# Designing a nanobody against a bacterial RidA family protein

The target is a bacterial RidA family protein: MAAPESAAAGQAPAEPAPAPPFRRFVRAGDFVFVSGQASVDEAGRLVPGTFEEQLRLSMENVRRVLAQAGLDLDHVVRTGCYVHDPADALEFNRLYREYFQAPLPARTTLTGCLTDDVRFEIDVVAYAGGEG

The starting nanobody, numbered sequentially rather than by an antibody scheme: QWQLVESGGGLVQAGGSLRLSCTASGFAISDNRLGWYRQTAGNEREWVALILTDGFALYADSVKGRFTISRDNAKNTVYLQMNSLKPEDTAVYYCTAQRYRSGSSGEPYWGQGTPVTVSS

Computed backbone of the complex, before any changes:
């Protein structure tokens, strides 16, 4: 579950959610570990939708966290993928190829491990070193 | 200074249409996720629509098929086309931009809001 971001300058619409017991990302040496990203909006609320809709917003959230660390998707060396309904597996692999190309990251995929409202979640490990 | 300014709100009869505009100054919208939220008195702010940086759009179930979010990067403006309006759509509408580029805090910007009233 992704941590919500603080409100920006100008009109702040709501107080930030309490700090969760995890960080959005952790840098350790040349590696950046990104917490699971689900389909959440600026307020940290789940945005409901189809599998594709949830996957695409989750992936934008991953890209946003990576950008805060100065990285992008082509730095990703490992993904942890959580697909609630196993029937979405073919659609998952088709969409996944839009975001990850050769050289592909190592991947684990689990099913049946989310909630009824959360169809997709992903965590990543990125490598910022010269040779990947 | 970074600002978002909404316009296009007003009074409209049920079944009618409005187009909300939100113009950014001080930053380019092309690098941002953009969205529309709404709020009625005594209630939490409700998500309405998002448009992702790649152009993919998502909508709350209550507005799917009736509302369309779009953007014009050249005019630095995001739009919400609201068709088939219902009294339940009455709210103050806010636009938002969320930066995700390297070196950014990632905090969202919000506009001041534009009121929309749909009369029965």
């Amino acid at each position: 579950m992704a941590a919500p971001e603080s409100a920006a300058a100008g009109q702040a619409p709501a107080e930030p959610a309490p700090a969760p017991p995890f960080r959005r990302f952790v840098r350790a040496g040349d590696f950046v570990f990104v917490s699971g990203q689900a389909s959440v909006d600026e307020a940290g609320r789940l945005v409901p939708g189809t599998f594709e809709e949830q996957l695409r917003l989750s992936m934008e959230n991953v890209r946003r966290v990576l950008a805060q660390a100065g990285l992008d998707l082509d730095h990703v060396v490992r993904t942890g993928c959580y697909v609630h309904d196993p029937a979405d597996a073919l659609e998952f692999n088709r969409l996944y190829r839009e975001y990850f190309q050769a050289p592909l990251p190592a991947r684990t995929t689990l099913t049946g491990c989310l909630t009824d409202d959360v169809r997709f979640e992903i965590d990543v490990v990125a490598y910022a070193g010269g040779e990947g | 200074q970074w600002q978002l300014v909404e316009s296009g709100g007003g009074l409209v009869q049920a079944g009618g249409s409005l187009r909300l505009s939100c113009t950014a100054s001080g930053f380019a919208i092309s690098d941002n996720r953009l969205g529309w939220y709404r709020q009625t008195a005594g209630n939490e702010r409700e998500w309405v629509a998002l448009i992702l940086t790649d152009g993919f759009a998502l909508y709350a179930d209550s507005v799917k098929g009736r509302f369309t979010i779009s953007r014009d990067n050249a005019k630095n403006t995001v739009y919400l086309q609201m068709n088939s309006l219902k009294p339940e759509d009455t709210a103050v509408y806010y636009c938002t931009a969320q930066r995700y580029r390297s070196g950014s805090s990632g905090e969202p910007y919000w506009g001041q809001g534009t009121p929309v009233t749909v009369s029965s």

Every structure and binding effect here is a computer prediction, not a measurement.

## Ser102Gly + Tyr109Phe

Problem: In the binder's CDR3, Ser102 grazes target Ala67 and Gly70, while Tyr109 makes no lasting contact. Is Ser102Gly + Tyr109Phe an improvement over the starting design?

Solution: No, it is predicted to be on par. Gly102 brushes target Ala67 and Phe109 stays unengaged, so neither lost hydroxyl seems important. The starting design remains the incumbent, the best so far.

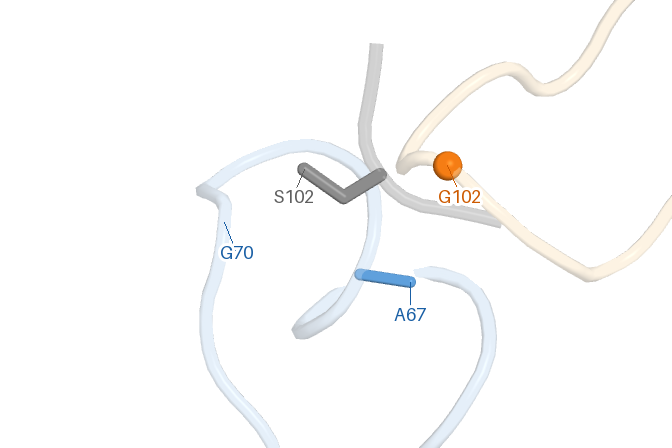
Ser102Gly with target Ala67 and Gly70, showing the old side chain in gray, the new in orange and the target in blue. Dashes in these pictures mark polar contacts in a single prediction; the text counts only contacts that most of the models share.

## Glu107Asn

Problem: Binder Glu107, in CDR3, only skims target Ser6. Would Glu107Asn be a gain or a loss for binding?

Solution: A large predicted loss. The mutant has no reliable placement on the target. The negative charge may matter, but so faint a contact does not explain the result.

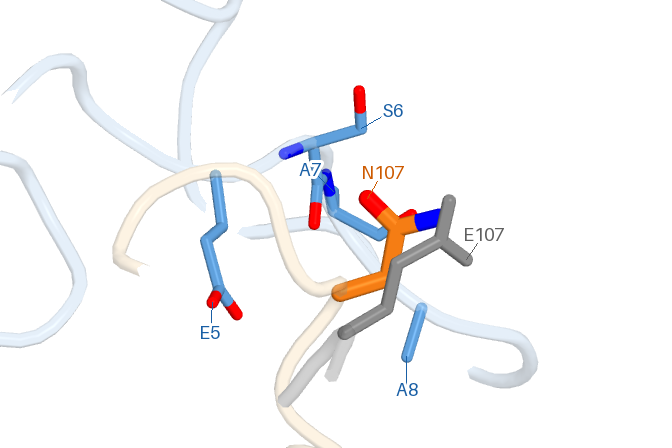
Glu107Asn, overlaid on the earlier pose, with target Glu5, Ser6, Ala7 and Ala8.

## Leu50Tyr + Tyr100Asn

Problem: Leu50 in CDR2 lightly touches target Asp41, Glu42, Val47 and Leu57, and Tyr100 in CDR3 rests against target Arg63 and Arg64. Is Leu50Tyr + Tyr100Asn an upgrade?

Solution: Yes, a predicted upgrade, and both substitutions are kept. Tyr50 hydrogen-bonds to target Glu42 and presses against Leu57, while binder Asn100 only grazes target Arg64. The ring plausibly fills space that leucine leaves open, though the paired change cannot assign credit.

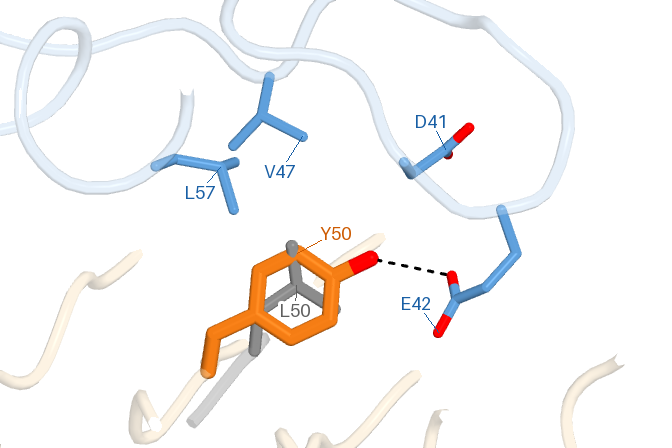
Leu50Tyr with target Asp41, Glu42, Val47 and Leu57.

## Arg33Glu + Asn100Asp

Problem: Arg33 in CDR1 forms a salt bridge with target Glu42, lies against Leu57 and hydrogen-bonds to Asn61. Binder Asn100 brushes target Arg64. What is the net effect of Arg33Glu + Asn100Asp?

Solution: A large net loss in predicted binding. No convincing complex emerges. Reversing the charge at binder position 33 probably turns attraction into repulsion near target Glu42 and Glu60, and the new aspartate may add to it.

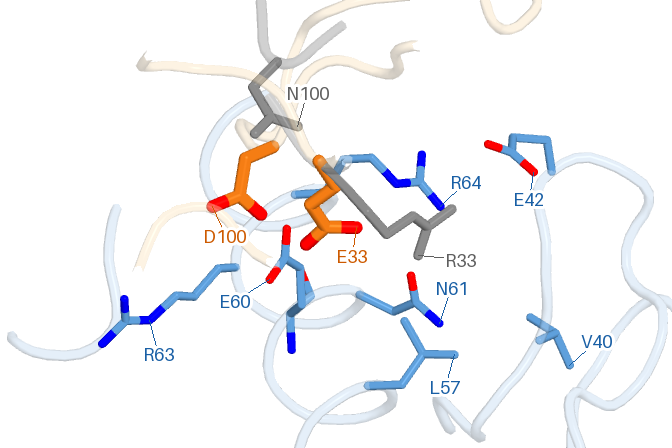
Arg33Glu + Asn100Asp, overlaid on the earlier pose, with target Glu42, Leu57, Glu60, Asn61 and Arg64.

## Tyr50Leu + Gly103Ser

Problem: Binder Tyr50 engages target Glu42 and Leu57, and Gly103 in CDR3 just reaches target Ala67. How would you characterise the impact of Tyr50Leu + Gly103Ser on the bound state?

Solution: The modelled bound state is strongly destabilised. The binder shifts, Leu50 merely skims target Glu42, Val47 and Leu57, and binder Ser103 finds no steady partner. This fits a need for the ring at position 50, although the serine may also cost something.

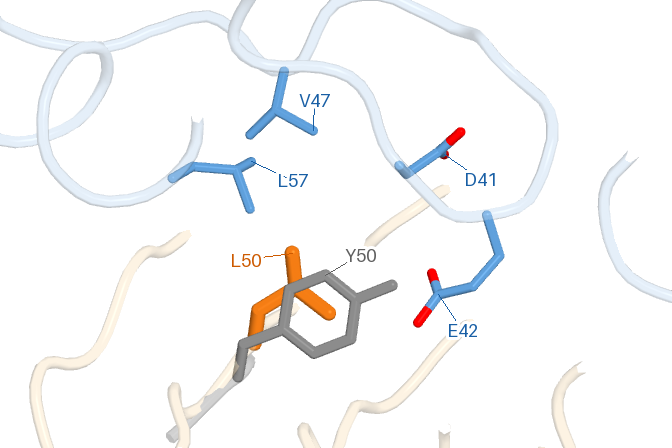
Tyr50Leu with target Asp41, Glu42, Val47 and Leu57.

## Gln98Leu + Gly103Arg

Problem: In CDR3, Gln98 sits against target Glu42 and Arg64, and Gly103 grazes target Ala67. Is Gln98Leu + Gly103Arg an improvement over the incumbent?

Solution: Yes, a predicted improvement, and both are carried forward. In a shifted pose, Leu98 lies against target Arg64 and Arg103 against target Gly70. Binder Asn100 now meets target Glu60, and binder Ser102 gains a backbone-to-backbone hydrogen bond with target Gln68. Leucine may suit the hydrocarbon stem of the target arginine, and replacing glycine may steady the loop, but neither effect is isolated.

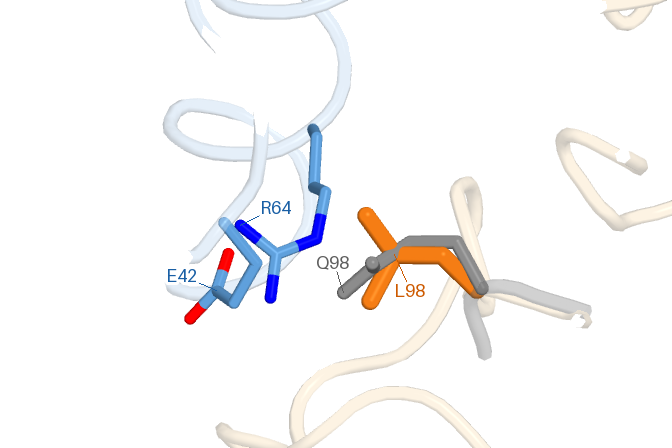
Gln98Leu with target Glu42 and Arg64.

## Phe56Tyr

Problem: Phe56 in CDR2 lies across target Glu52, Glu53 and Arg56, on a helix. Would Phe56Tyr, which adds a hydroxyl, be a gain or a loss?

Solution: A large computed loss. The binder moves and Tyr56 loses its hold on the target. The hydrogen bonds from binder Asn100 and Ser102 to target Glu60 and Gln68 also vanish. Perhaps the hydroxyl cannot be accommodated where the ring's tip sits.

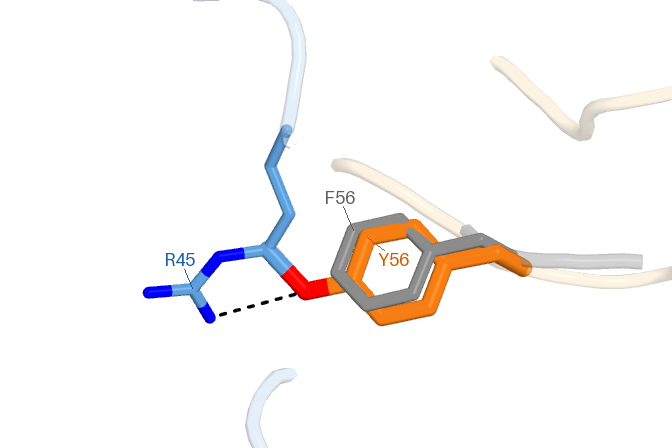
Phe56Tyr, with the earlier binder overlaid on the new pose and target Arg45 drawn.

## Tyr50Val

Problem: In the incumbent, binder Tyr50 now rests on target Val47 and Leu57. Is Tyr50Val an upgrade?

Solution: No, a steep predicted downgrade. Val50 makes no lasting contact and the pose shifts. Binder Tyr37 gains a hydrogen bond to target Glu42, but binder Arg33 and Trp47 lose their packing against target Leu57 and Pro48, respectively. Valine is hydrophobic, yet apparently too short to reach this patch.

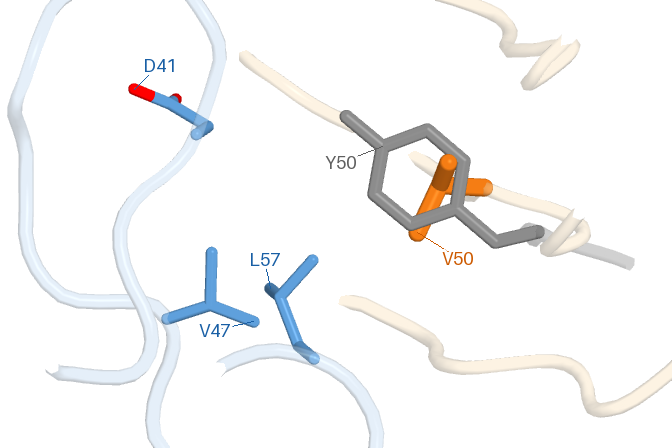
Tyr50Val with target Asp41, Val47 and Leu57.

## Ser102Thr + Arg103Asn

Problem: Binder Ser102 shares a backbone hydrogen bond with target Gln68, and binder Arg103 leans on target Gly70. What is the net effect of Ser102Thr + Arg103Asn?

Solution: A net loss in predicted binding. The pose shifts, Thr102 only brushes target Ala67, Gln68 and Gly70, and binder Asn103 disengages. New hydrogen bonds from binder Tyr37 and Tyr50 to target Glu42 seemingly fail to make up for the looser CDR3.

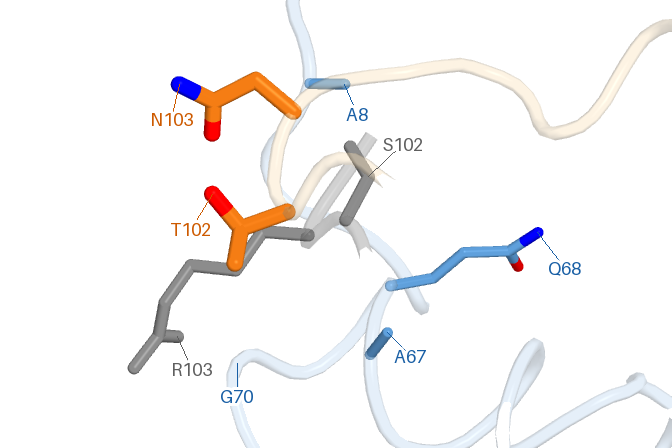
Ser102Thr + Arg103Asn, the earlier binder overlaid on the new pose, with target Ala8, Ala67, Gln68 and Gly70.

## Tyr50Arg + Gly106Lys

Problem: Binder Tyr50 covers target Val47 and Leu57, while the backbone of Gly106 in CDR3 hydrogen-bonds to target Arg64. How does Tyr50Arg + Gly106Lys affect the bound state?

Solution: It is predicted to be severely destabilised, with no dependable binding arrangement. One substitution brings charge to a hydrophobic patch, and the other puts lysine near a target arginine. Either could be responsible.

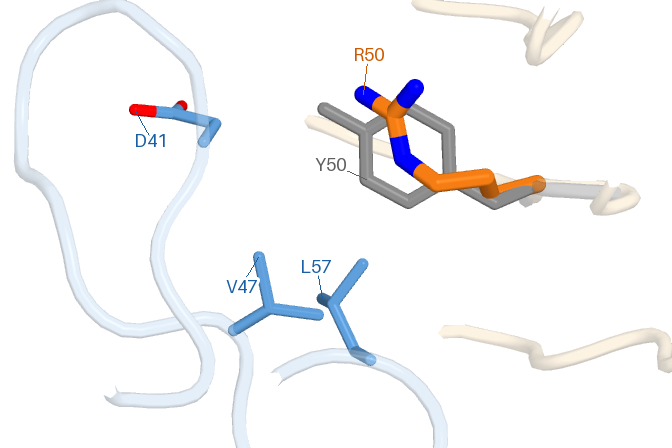
Tyr50Arg, overlaid on the earlier pose, with target Asp41, Val47 and Leu57.

## Arg101His

Problem: Arg101 in CDR3 makes glancing contact with target Ala67 and Asp72. Is Arg101His an improvement over the incumbent?

Solution: No, its computed binding is on par, so Arg101 stays. His101 skims target Arg63 and Ala67, and binder Tyr50 regains its hydrogen bond to target Glu42. Position 101 seems peripheral enough to accept either side chain.

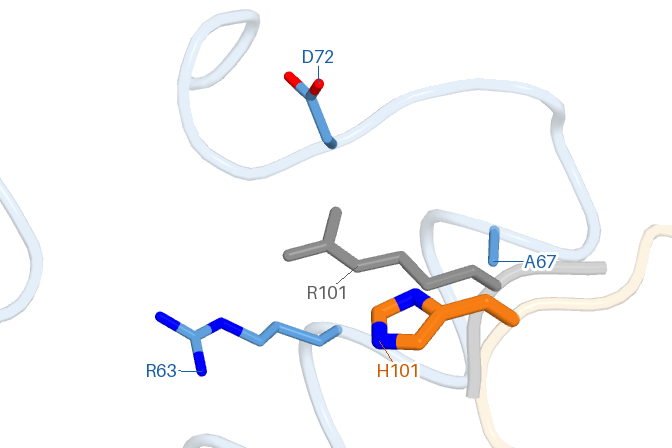
Arg101His with target Arg63, Ala67 and Asp72.

## Thr53Val

Problem: Thr53 in CDR2 hydrogen-bonds to target Glu60 through both backbone and side chain. Would Thr53Val, swapping hydroxyl for methyl, be a gain or a loss?

Solution: A predicted gain, and this mutant becomes the incumbent. Val53 keeps only the backbone bond, so the contacts do not explain the benefit. Possibly the hydroxyl's bond does not repay the cost of shedding water, while valine preserves the branched shape.

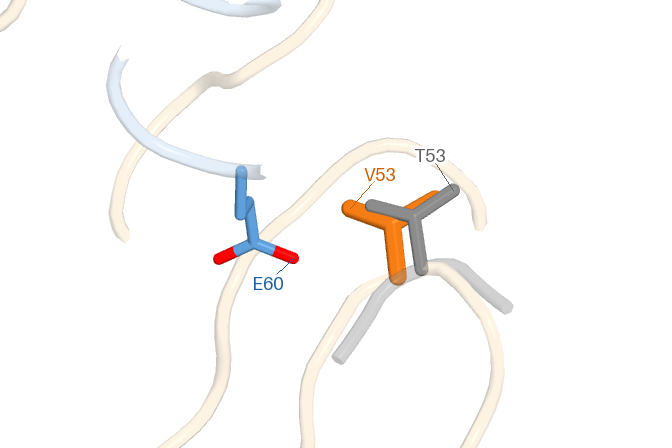
Thr53Val with target Glu60.

## Phe56Ala + Ser102Asp

Problem: Binder Phe56 spans target Glu52, Glu53 and Arg56, and binder Ser102 pairs with the backbone of target Gln68. Is Phe56Ala + Ser102Asp an upgrade?

Solution: No, a major predicted downgrade, leaving the binder's position uncertain. Alanine removes the ring that lies on the helix, a likely cost, but aspartate could also disturb CDR3.

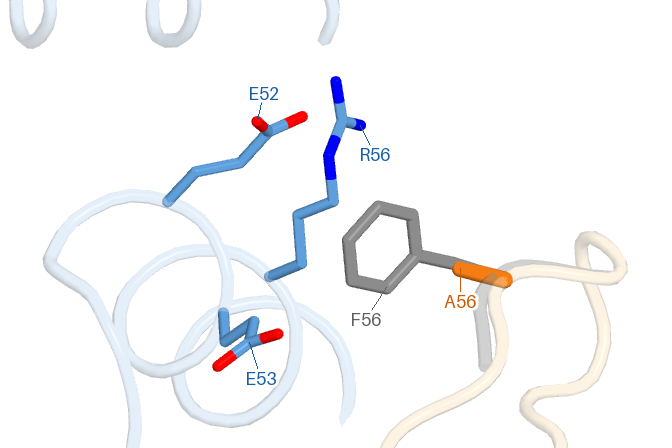
Phe56Ala, overlaid on the earlier pose, with target Glu52, Glu53 and Arg56.

## Arg33His + Leu52His

Problem: Binder Arg33 now forms its salt bridge with target Glu60, still contacting Leu57 and Asn61. Leu52 in CDR2 nestles against target Arg56, Leu57 and Glu60. What is the net effect of Arg33His + Leu52His?

Solution: A large net loss in expected binding. The mutant settles into no clear pose. Histidine is shorter than arginine, mostly uncharged and more polar than leucine, so both the salt bridge and the neighbouring packing probably suffer.

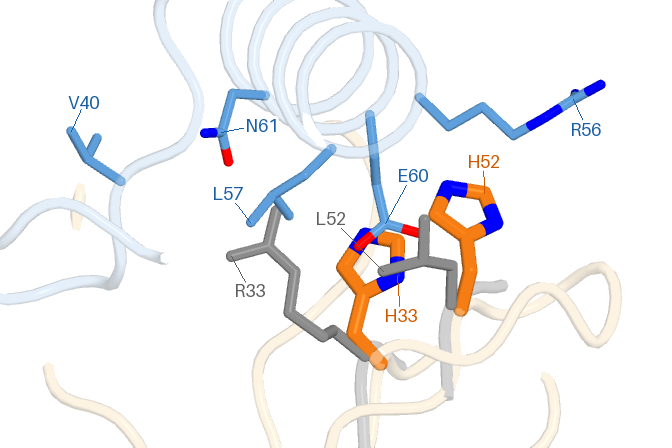
Arg33His + Leu52His, overlaid on the earlier pose, with target Arg56, Leu57, Glu60 and Asn61.

## Tyr50Arg

Problem: Binder Tyr50 still sits on target Val47 and Leu57. How would you characterise the impact of Tyr50Arg alone on the bound state?

Solution: The modelled bound state is greatly destabilised, and no trustworthy pose remains. Arginine therefore does harm even without Gly106Lys. It has the reach that valine lacks, but its flexible, charged side chain is probably a poor stand-in for a ring on this nonpolar surface.

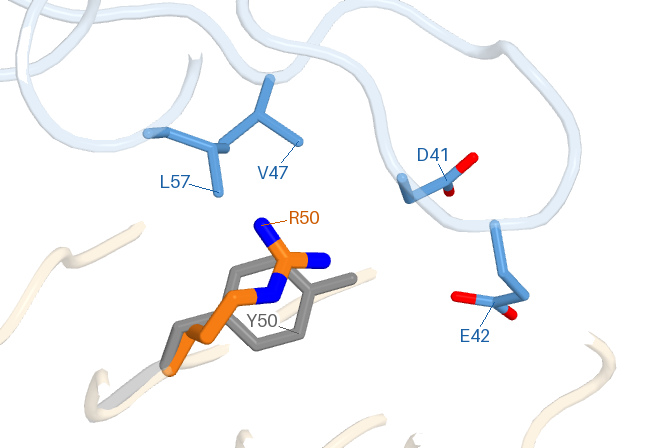
Tyr50Arg, overlaid on the earlier pose, with target Asp41, Glu42, Val47 and Leu57.

## Arg33Asn + Leu98Lys

Problem: Binder Arg33 engages target Leu57, Glu60 and Asn61, and binder Leu98 lies against target Glu42 and Arg64. Is Arg33Asn + Leu98Lys an improvement?

Solution: No, it is predicted to be a long step backward. The mutant cannot be placed with confidence. Asparagine cannot supply the salt bridge, and lysine may be repelled by target Arg64, though their shares are unknown.

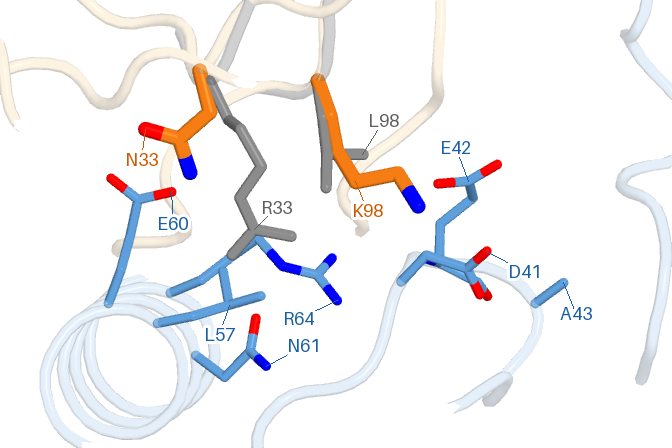
Arg33Asn + Leu98Lys, overlaid on the earlier pose, with target Glu42, Leu57, Glu60, Asn61 and Arg64.

## Phe56His

Problem: The ring of binder Phe56 contacts target Glu52, Glu53 and Arg56. Would Phe56His be a gain or a loss?

Solution: Neither one, by prediction, so Phe56 stays. His56 lies against target Arg56 and hydrogen-bonds to it. Elsewhere, the backbone of binder Ser105 bonds to target Arg64, and binder Trp110 meets target Gln11. A compact polar ring apparently trades some packing for other contacts at little cost.

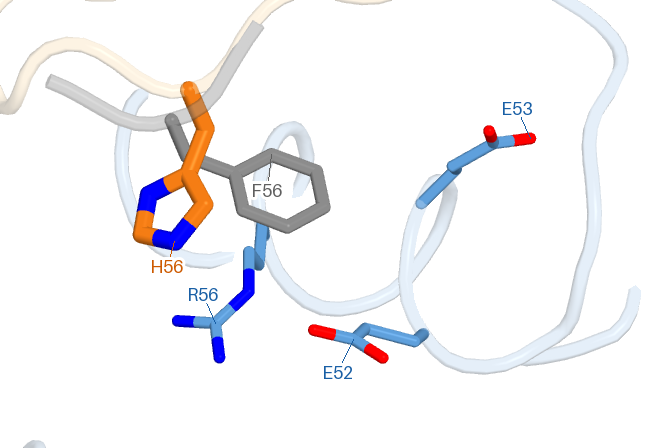
Phe56His with target Glu52, Glu53 and Arg56.

## Leu58Met + Ser105Thr

Problem: Leu58 in CDR2 rests against target Glu53 and Leu57, and Ser105 in CDR3 grazes target Gln68. Is Leu58Met + Ser105Thr an upgrade?

Solution: No, more of a predicted sidegrade, and neither is kept. Met58 retains the same partners. Thr105 sits closer against target Gln68, but binder Ser102 loses its backbone bond there, so the changes may cancel.

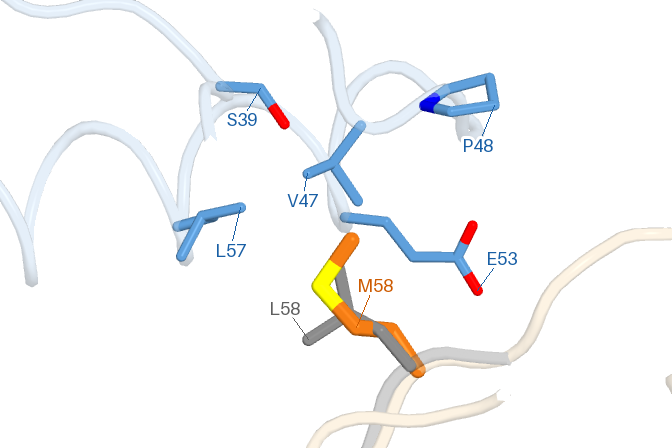
Leu58Met with target Ser39, Val47, Pro48, Glu53 and Leu57.

## What the target wants from a binder

The best design carries Leu50Tyr + Thr53Val + Gln98Leu + Tyr100Asn + Gly103Arg. It is predicted to bind far better than the start, with a confidently modelled interface.

Its sequence: QWQLVESGGGLVQAGGSLRLSCTASGFAISDNRLGWYRQTAGNEREWVAYILVDGFALYADSVKGRFTISRDNAKNTVYLQMNSLKPEDTAVYYCTALRNRSRSSGEPYWGQGTPVTVSS

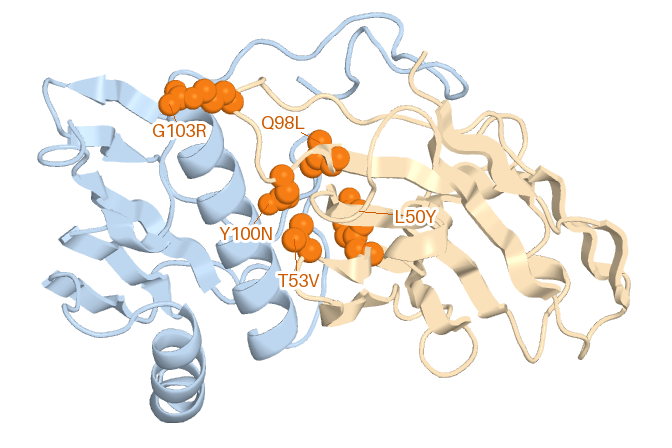
The whole final complex, with the target pale blue, the binder pale orange and side chains that differ from the start as orange spheres.

The predictions favor a binder that covers the helical surface around target Leu57 and Glu60. At binder position 50 they favor tyrosine, whose ring spans target Val47 and Leu57, over smaller aliphatic or positively charged residues. At binder position 56 they favor a compact ring against target Arg56: phenylalanine or histidine, but not tyrosine and probably not alanine. They also favor keeping binder Arg33 beside target Glu60 and Asn61, although every replacement there comes with a second substitution.

Around this core, the favored binder side chains are nonpolar: Leu52, Val53, Leu98, and leucine or methionine at 58. Framework Tyr37, Trp47, Glu44 and Lys64 add contacts whose importance is untested. In CDR3, the favored arrangement puts Asn100 on target Glu60 and Arg64, the Ser102 backbone on target Gln68, and Arg103 on target Gly70, while position 101 accepts histidine as well as arginine.

Finally, the predictions caution against judging by contacts alone. Binder position 53 does better without its side-chain hydrogen bond, whereas replacing the scarcely engaged Glu107 with asparagine is very costly in the starting design.